Scientist: The target is a PqqD family protein from an unclassified Brevibacterium, possibly just one domain of it.

Target sequence: MPRKKDSSPKVHVVDTEYGQVLLNEADGAYLHLNATAALIKSRLDAGDDTDAIVRALVDEYDVDADTARRDVEAFCRALDEKGLR

Starting minibinder: NRLRRKKKRGKIKGSEDLERYFREVLFRVLRRGPRASERLKKALSRLIPIVLGYPPEYFGGPPPISPITPSEEKMEEILDVLDELEEILEEEQ

Backbone model:
């Protein structure tokens, strides 16, 4: 028996001097995103898959693709854990 | 308004109370979303590194918010900024 239906969290975003802070209104979970994390989140919101996001990071920053991929995957896990996606 | 904030501060006795106050104020600030004023954003920008305890990273990984138990060593700094945020919220309502 499903205990409850999945519902999209209401997430608020406020820009800060060097990133963003996200709030999951449902449970008060929050996460600070630096500029790189904010780029990843923006691409996720646009529907980009991991490969597209990695290419965007490599294009924007002086970073290799393997490092970018590990960062993207770690960030996605953090978002899932906090109900921010 | 100052007297009310002083009363709240007197009720903050440890990390649990501090985190509750922090979450209450942060919730009100963050719900403003893109409409948050520059005054709010500036004060928030000073608060977050104090609470998170890590520098922003340019590369090397996303900076997730780790569950953070506020340090009592930083309690006064945190409370000062929280009081400022509340004052700004009241002035801009």
């Amino acid at each position: 028996m499903p205990r409850k239906k999945d519902s999209s969290p209401k997430v608020h975003v406020v820009d800060t001097e060097y990133g963003q802070v996200l709030l999951n209104e449902a449970d008060g979970a929050y996460l600070h995103l630096n500029a790189t994390a904010a780029l990843i989140k923006s691409r996720l919101d646009a529907g980009d898959d991991t490969d597209a996001i990695v290419r965007a990071l490599v294009d924007e920053y002086d970073v290799d693709a393997d490092t970018a991929r590990r960062d993207v995957e770690a960030f996605c896990r953090a978002l899932d854990e906090k109900g921010l996606r | 308004n100052r007297l009310r904030r002083k009363k709240k501060r007197g009720k903050i006795k440890g990390s649990e109370d501090l985190e509750r106050y922090f979450r209450e104020v942060l919730f009100r600030v963050l719900r403003r979303g893109p409409r948050a004023s520059e005054r709010l954003k500036k004060a928030l920008s000073r608060l977050i590194p104090i609470v998170l305890g890590y520098p922003p990273e340019y590369f090397g990984g996303p900076p997730p918010i780790s569950p953070i138990t506020p340090s009592e060593e930083k309690m006064e700094e945190i409370l000062d900024v929280l009081d400022e945020l509340e004052e700004i919220l009241e002035e801009e309502q």

Colleague: Every structure and binding effect we discuss is computed, not measured.

Scientist: What does Leu30Glu do in the binder's second helix?

Colleague: It is predicted to destabilize the complex severely. Leu30 rests on the target's Val14, Val21 and Leu23, whereas the mutant has no reliable docked position. Burying a charge against that hydrophobic patch is probably costly.

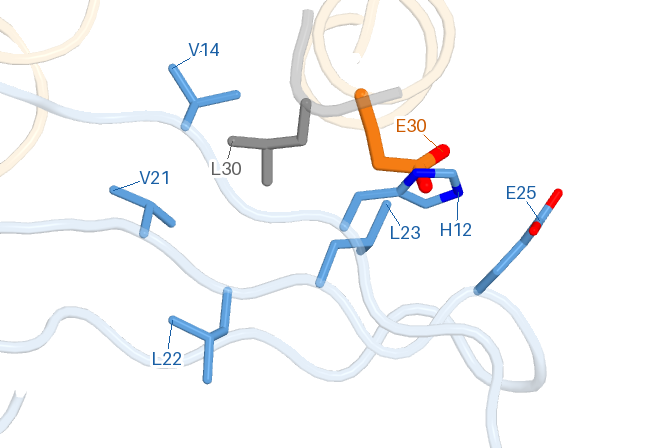
Leu30Glu near target Val14, Val21 and Leu23, with the old side chain gray, the new one orange and target residues blue. Throughout, dashed lines are the polar contacts of just the one model drawn; some don't hold up in repeat predictions, and the text doesn't count them.

Scientist: How about Phe27Met, in the same helix?

Colleague: The modelled interaction gets much weaker. Phe27 lies against the target's Leu23 and Glu25, and with methionine the binder cannot be placed with confidence. A flexible chain may be a poor substitute for the flat ring.

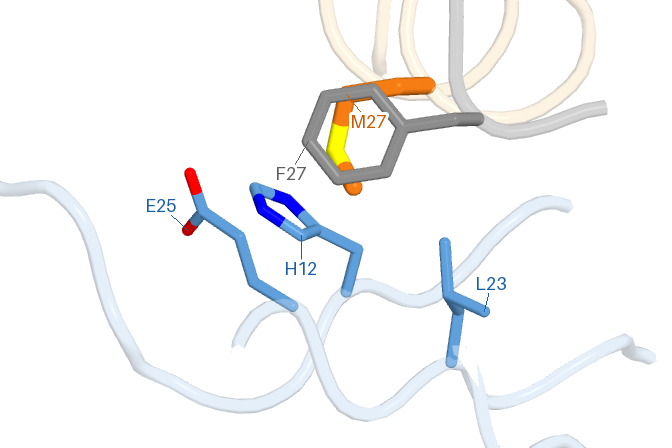
Phe27Met beside target His12, Leu23 and Glu25.

Scientist: And Leu30Phe?

Colleague: This is expected to be a far weaker binder, with no dependable pose. Since phenylalanine and glutamate both fare badly, the target's Val14, Val21 and Leu23 seem to need leucine's size and shape as well as its hydrophobicity.

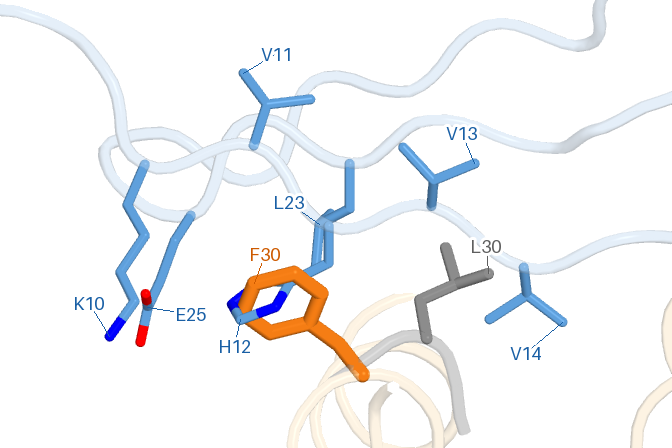
Leu30Phe with target Val14, Leu23 and neighboring residues.

Scientist: What happens with Gly33Met and Tyr54His, both in binder loops?

Colleague: Together they are predicted to weaken binding greatly. Gly33 only grazes the target's Val13 and Val14, and Tyr54 its His32, yet the mutant's docking is uncertain. Such light contacts don't explain the loss, and either replacement could be responsible.

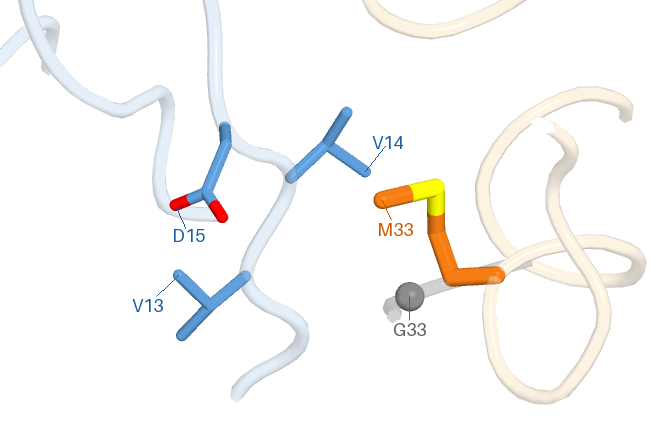
Gly33Met near target Val13, Val14 and Asp15.

Scientist: What about Ser45Glu, in the binder's third helix?

Colleague: The modelled interaction weakens sharply. Ser45 hydrogen-bonds to the backbone of the target's Glu17, and no trustworthy arrangement emerges for the mutant. A longer side chain probably cannot reproduce that close bond, and this one also brings negative charge toward an acidic stretch.

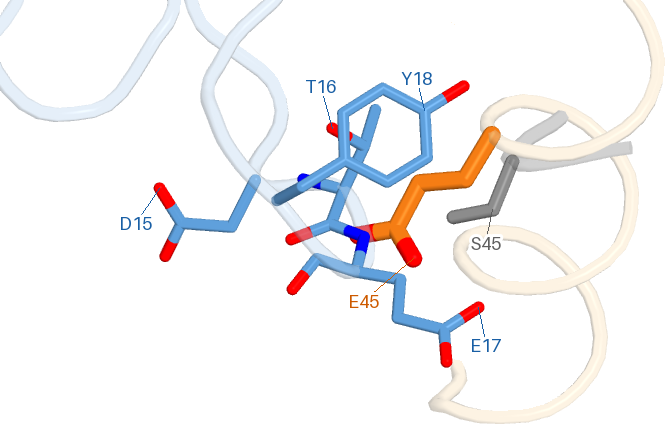
Ser45Glu beside target Asp15, Thr16, Glu17 and Tyr18.

Scientist: Suppose the binder takes Gly60Met in its fourth helix and Ser66Val in its strand.

Colleague: That pair is predicted to stabilize the complex, so it becomes the current lead. Neither original residue has a persistent target contact. Met60 now brushes the target's Tyr61 and Val63, while Val66 still has none. Elsewhere, binder Arg31 gains a backbone hydrogen bond to target His12, and binder Arg23 loses its packing on target Tyr30. Methionine suits helices and valine suits strands, so firmer local structure may help, but their contributions can't be separated.

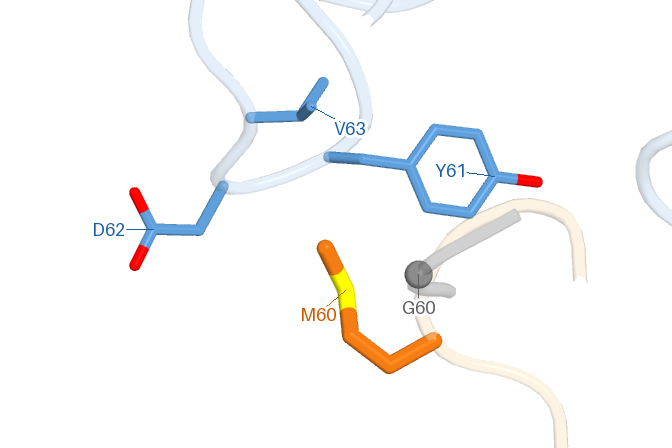
Gly60Met near target Tyr61, Asp62 and Val63.

Scientist: On that background, what do Arg23Trp and Pro56Ile do?

Colleague: They are predicted to destabilize the complex heavily, leaving its geometry unresolved. In the current lead, Arg23 only skims the target's Tyr30, and Pro56 makes no lasting contact. The contacts offer little explanation, and neither replacement can be singled out.

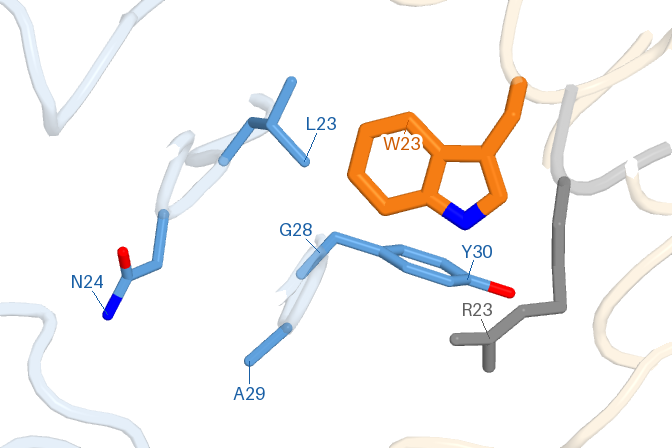
Arg23Trp alongside target Leu23, Gly28 and Tyr30.

Scientist: How does the binder fare with Lys41Asn and Gly61Val?

Colleague: Expect a much weaker binder, without a credible docking. Lys41, in the third helix, lightly touches the target's Val14 and Asp15, while Gly61, in a loop, grazes its Asn34, Thr36 and Tyr61. Valine might crowd that loop, or asparagine might unsettle the helix.

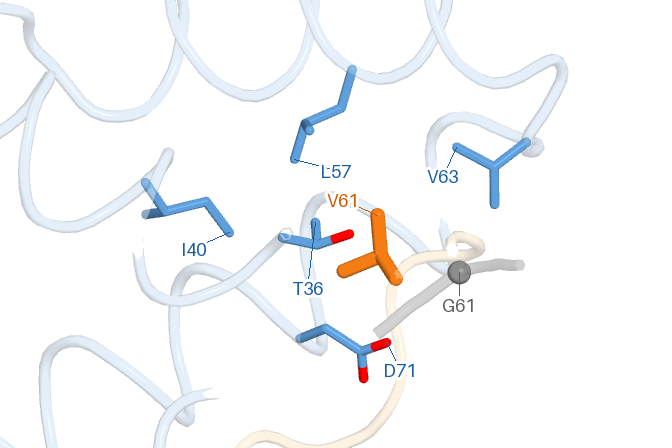
Gly61Val near target Thr36, Ile40, Val63 and Asp71.

Scientist: And Arg23Leu with Met60Phe?

Colleague: Binding is predicted to weaken dramatically, and the pose becomes unreliable. Arg23 has just a glancing contact with the target's Tyr30, as Met60 does with its Tyr61 and Val63. Both mutants that make position 23 hydrophobic do poorly, which hints that arginine matters, but each carries a second replacement.

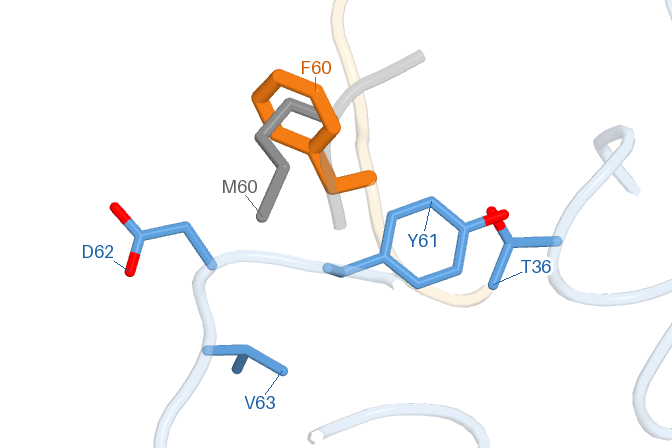
Met60Phe beside target Thr36, Tyr61 and Val63.

Scientist: What does Glu57Pro do in the binder's fourth helix?

Colleague: The modelled interaction becomes far weaker. Glu57 has no consistent contact with the target, yet the mutant finds no convincing placement. Proline restricts the backbone and lacks an amide hydrogen, so it may distort this short helix.

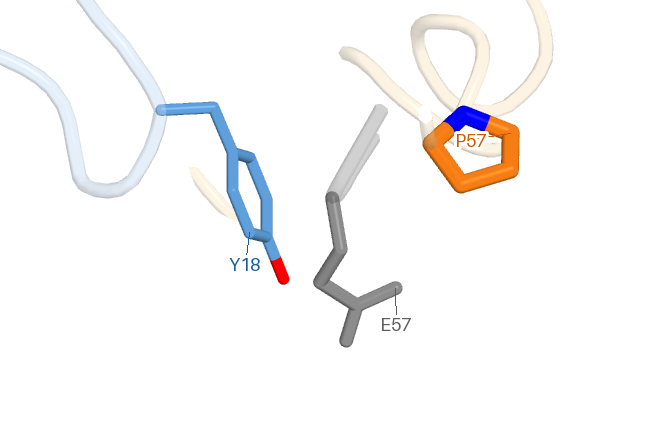
Glu57Pro with target Tyr18.

Scientist: What about Leu26Phe together with Ile48Gln?

Colleague: A large destabilization of the complex is predicted, with no well-defined pose. Leu26, in the second helix, sits on the target's Tyr30, and Ile48, in the third, on its Val21 and His32. The ring could be too bulky, or glutamine too polar for a spot next to valine.

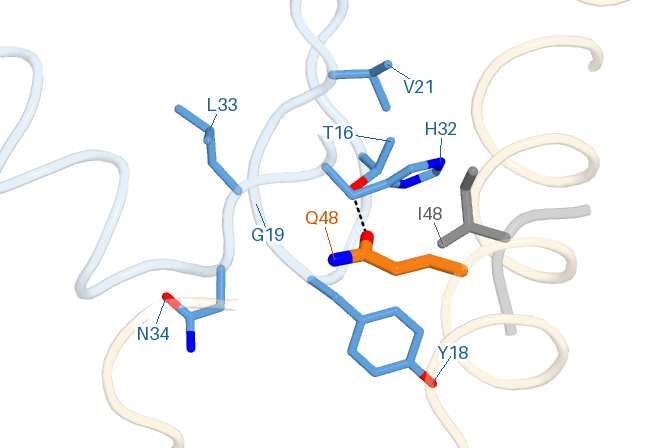
Ile48Gln among target Thr16, Tyr18, Val21 and His32.

Scientist: How do Ser45Leu and Ile68Leu compare with the current lead?

Colleague: That mutant is expected to bind far more weakly, and its position on the target is uncertain. Ser45 touches the target's Glu17 and bonds to its backbone. Ile68, in a loop, nestles against the target's Tyr30 and His32, with a backbone hydrogen bond to Tyr30. Losing the serine hydroxyl would fit the Ser45Glu result, though the altered branching at 68 could also contribute.

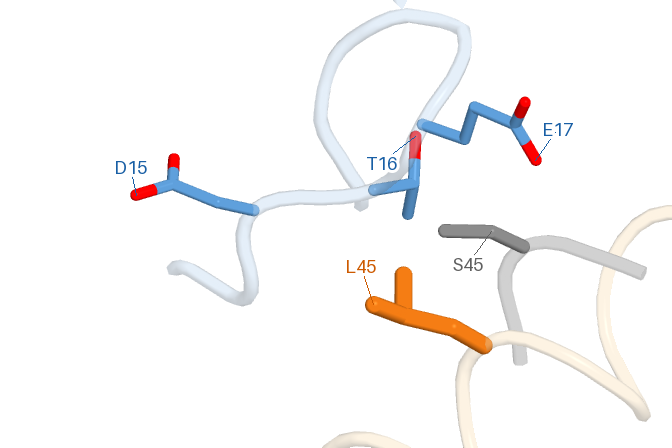
Ser45Leu beside target Asp15, Thr16 and Glu17.

Scientist: And Ile48Val with Pro56Glu?

Colleague: These are predicted to strengthen binding, and both carry forward in the current lead. Ile48 contacts the target's Val21 and His32, whereas Val48 contacts its Tyr18 and His32. Position 56 goes from no steady contact to brushing target Asn34. Binder Arg23 now packs against target Tyr30 and forms hydrogen bonds with it and with the backbone of target Gly28. Meanwhile, the binder's Phe22, Phe27 and Arg31 lose contacts with the target's Tyr30, Glu25 and His12, respectively. The binder may be seating itself better, though either replacement could drive that.

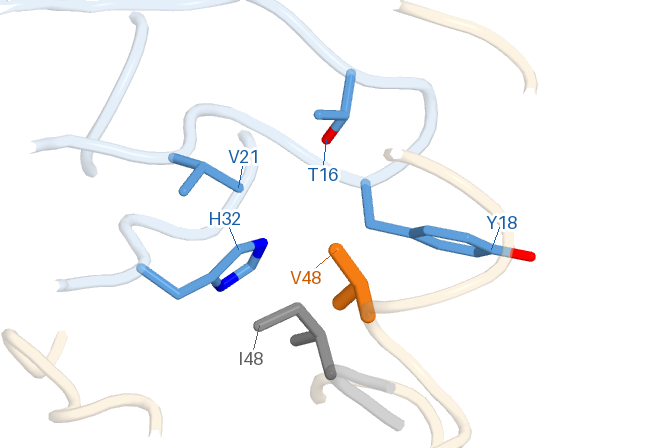
Ile48Val among target Thr16, Tyr18, Val21 and His32.

Scientist: What follows from Phe27Trp?

Colleague: The modelled interaction gets weaker. Phe27 leans on the target's Leu23, and its backbone bonds to target Tyr30. Trp27 keeps Leu23 and trades that bond for packing on target Glu25 and a hydrogen bond to its backbone. Farther away, binder Ile65 loses target Leu84, and binder Pro67 loses target Leu31. The bigger ring may nudge the whole binder. Taken with the methionine result, this suggests that an aromatic ring of phenylalanine's size fits best.

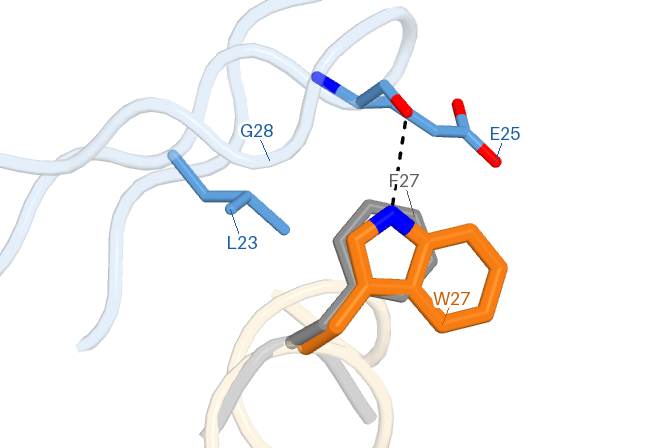
Phe27Trp near target Leu23, Glu25 and Gly28.

Scientist: What about Ala36Ile, in the loop after the binder's second helix?

Colleague: It is predicted to weaken binding substantially. Both residues touch the target's Val14, but with isoleucine the binder shifts. Its Arg23 and Phe27 lose backbone hydrogen bonds to target Tyr30, and its Leu30 stops packing there. Binder Phe22 picks up target Tyr30, binder Phe27 reaches target Glu25, and binder Arg31 forms a salt bridge with that glutamate, apparently without compensating. The extra bulk probably levers the binder out of place.

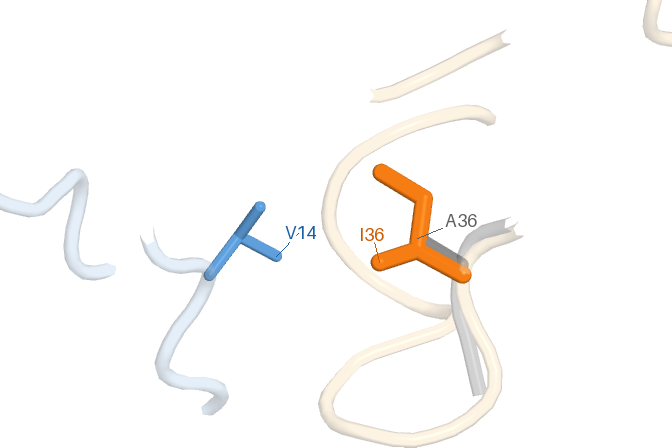
Ala36Ile against target Val14.

Scientist: And Pro64Ala, just before the binder's strand?

Colleague: This is expected to be a stronger binder, and it becomes the current lead. Pro64 only skirts the target's His32, Leu33, Asn34 and Ala37, whereas the Ala64 backbone hydrogen-bonds with Asn34, including its backbone. Alanine supplies the amide hydrogen that proline lacks, which plausibly explains the gain. Binder Phe59 also gains packing on target His32 and a backbone bond with target Ala35, and binder Arg31 settles against target His12. In exchange, the binder loses contacts from Phe27, Pro55 and Ile65 to the target's Tyr30, Tyr18 and Ala78, respectively.

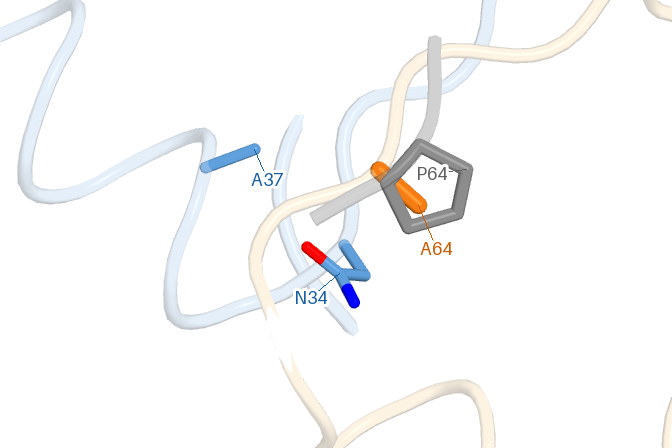
Pro64Ala beside target Asn34 and Ala37.

Scientist: Which design comes out best overall?

Colleague: The one combining Ile48Val, Pro56Glu, Gly60Met, Pro64Ala and Ser66Val. It is predicted to bind much more strongly than the starting design, with a confidently modelled interface.

Final sequence: NRLRRKKKRGKIKGSEDLERYFREVLFRVLRRGPRASERLKKALSRLVPIVLGYPEEYFMGPPAIVPITPSEEKMEEILDVLDELEEILEEEQ

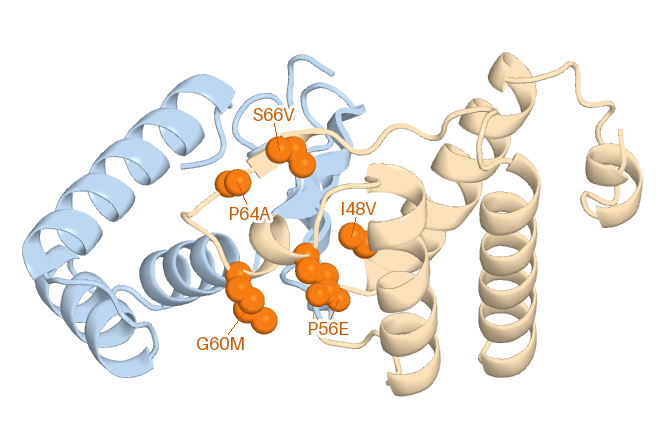
The whole final complex, with the target pale blue, the binder pale orange and side chains that differ from the start as orange spheres.

Scientist: So what does this target want from a binder?

Colleague: The predictions favor closely fitted hydrophobic side chains over the target's Val14, Val21, Leu23 and Tyr30. The binder supplies Leu26, Phe27, Leu30 and Leu44, with a small Ala36 beside them. Its Val48, Leu52, Tyr58 and Phe59 gather around target His32, while its Pro63 and Ile65 reach target Phe75. Polar anchors come from binder Ser45 and Arg23, which bond to the backbones of target Glu17 and Gly28.

They also favor an available backbone, with binder Ala64, Val66 and Ile68 pairing with target Asn34, His32 and Tyr30, respectively. On the binder, they disfavor charge or a ring at 30, methionine or tryptophan at 27, bulk at 36, glutamate at 45, and proline at 57 or 64. Preferences at 23, 48, 56, 60 and 66 are less certain, because those positions change only in paired replacements.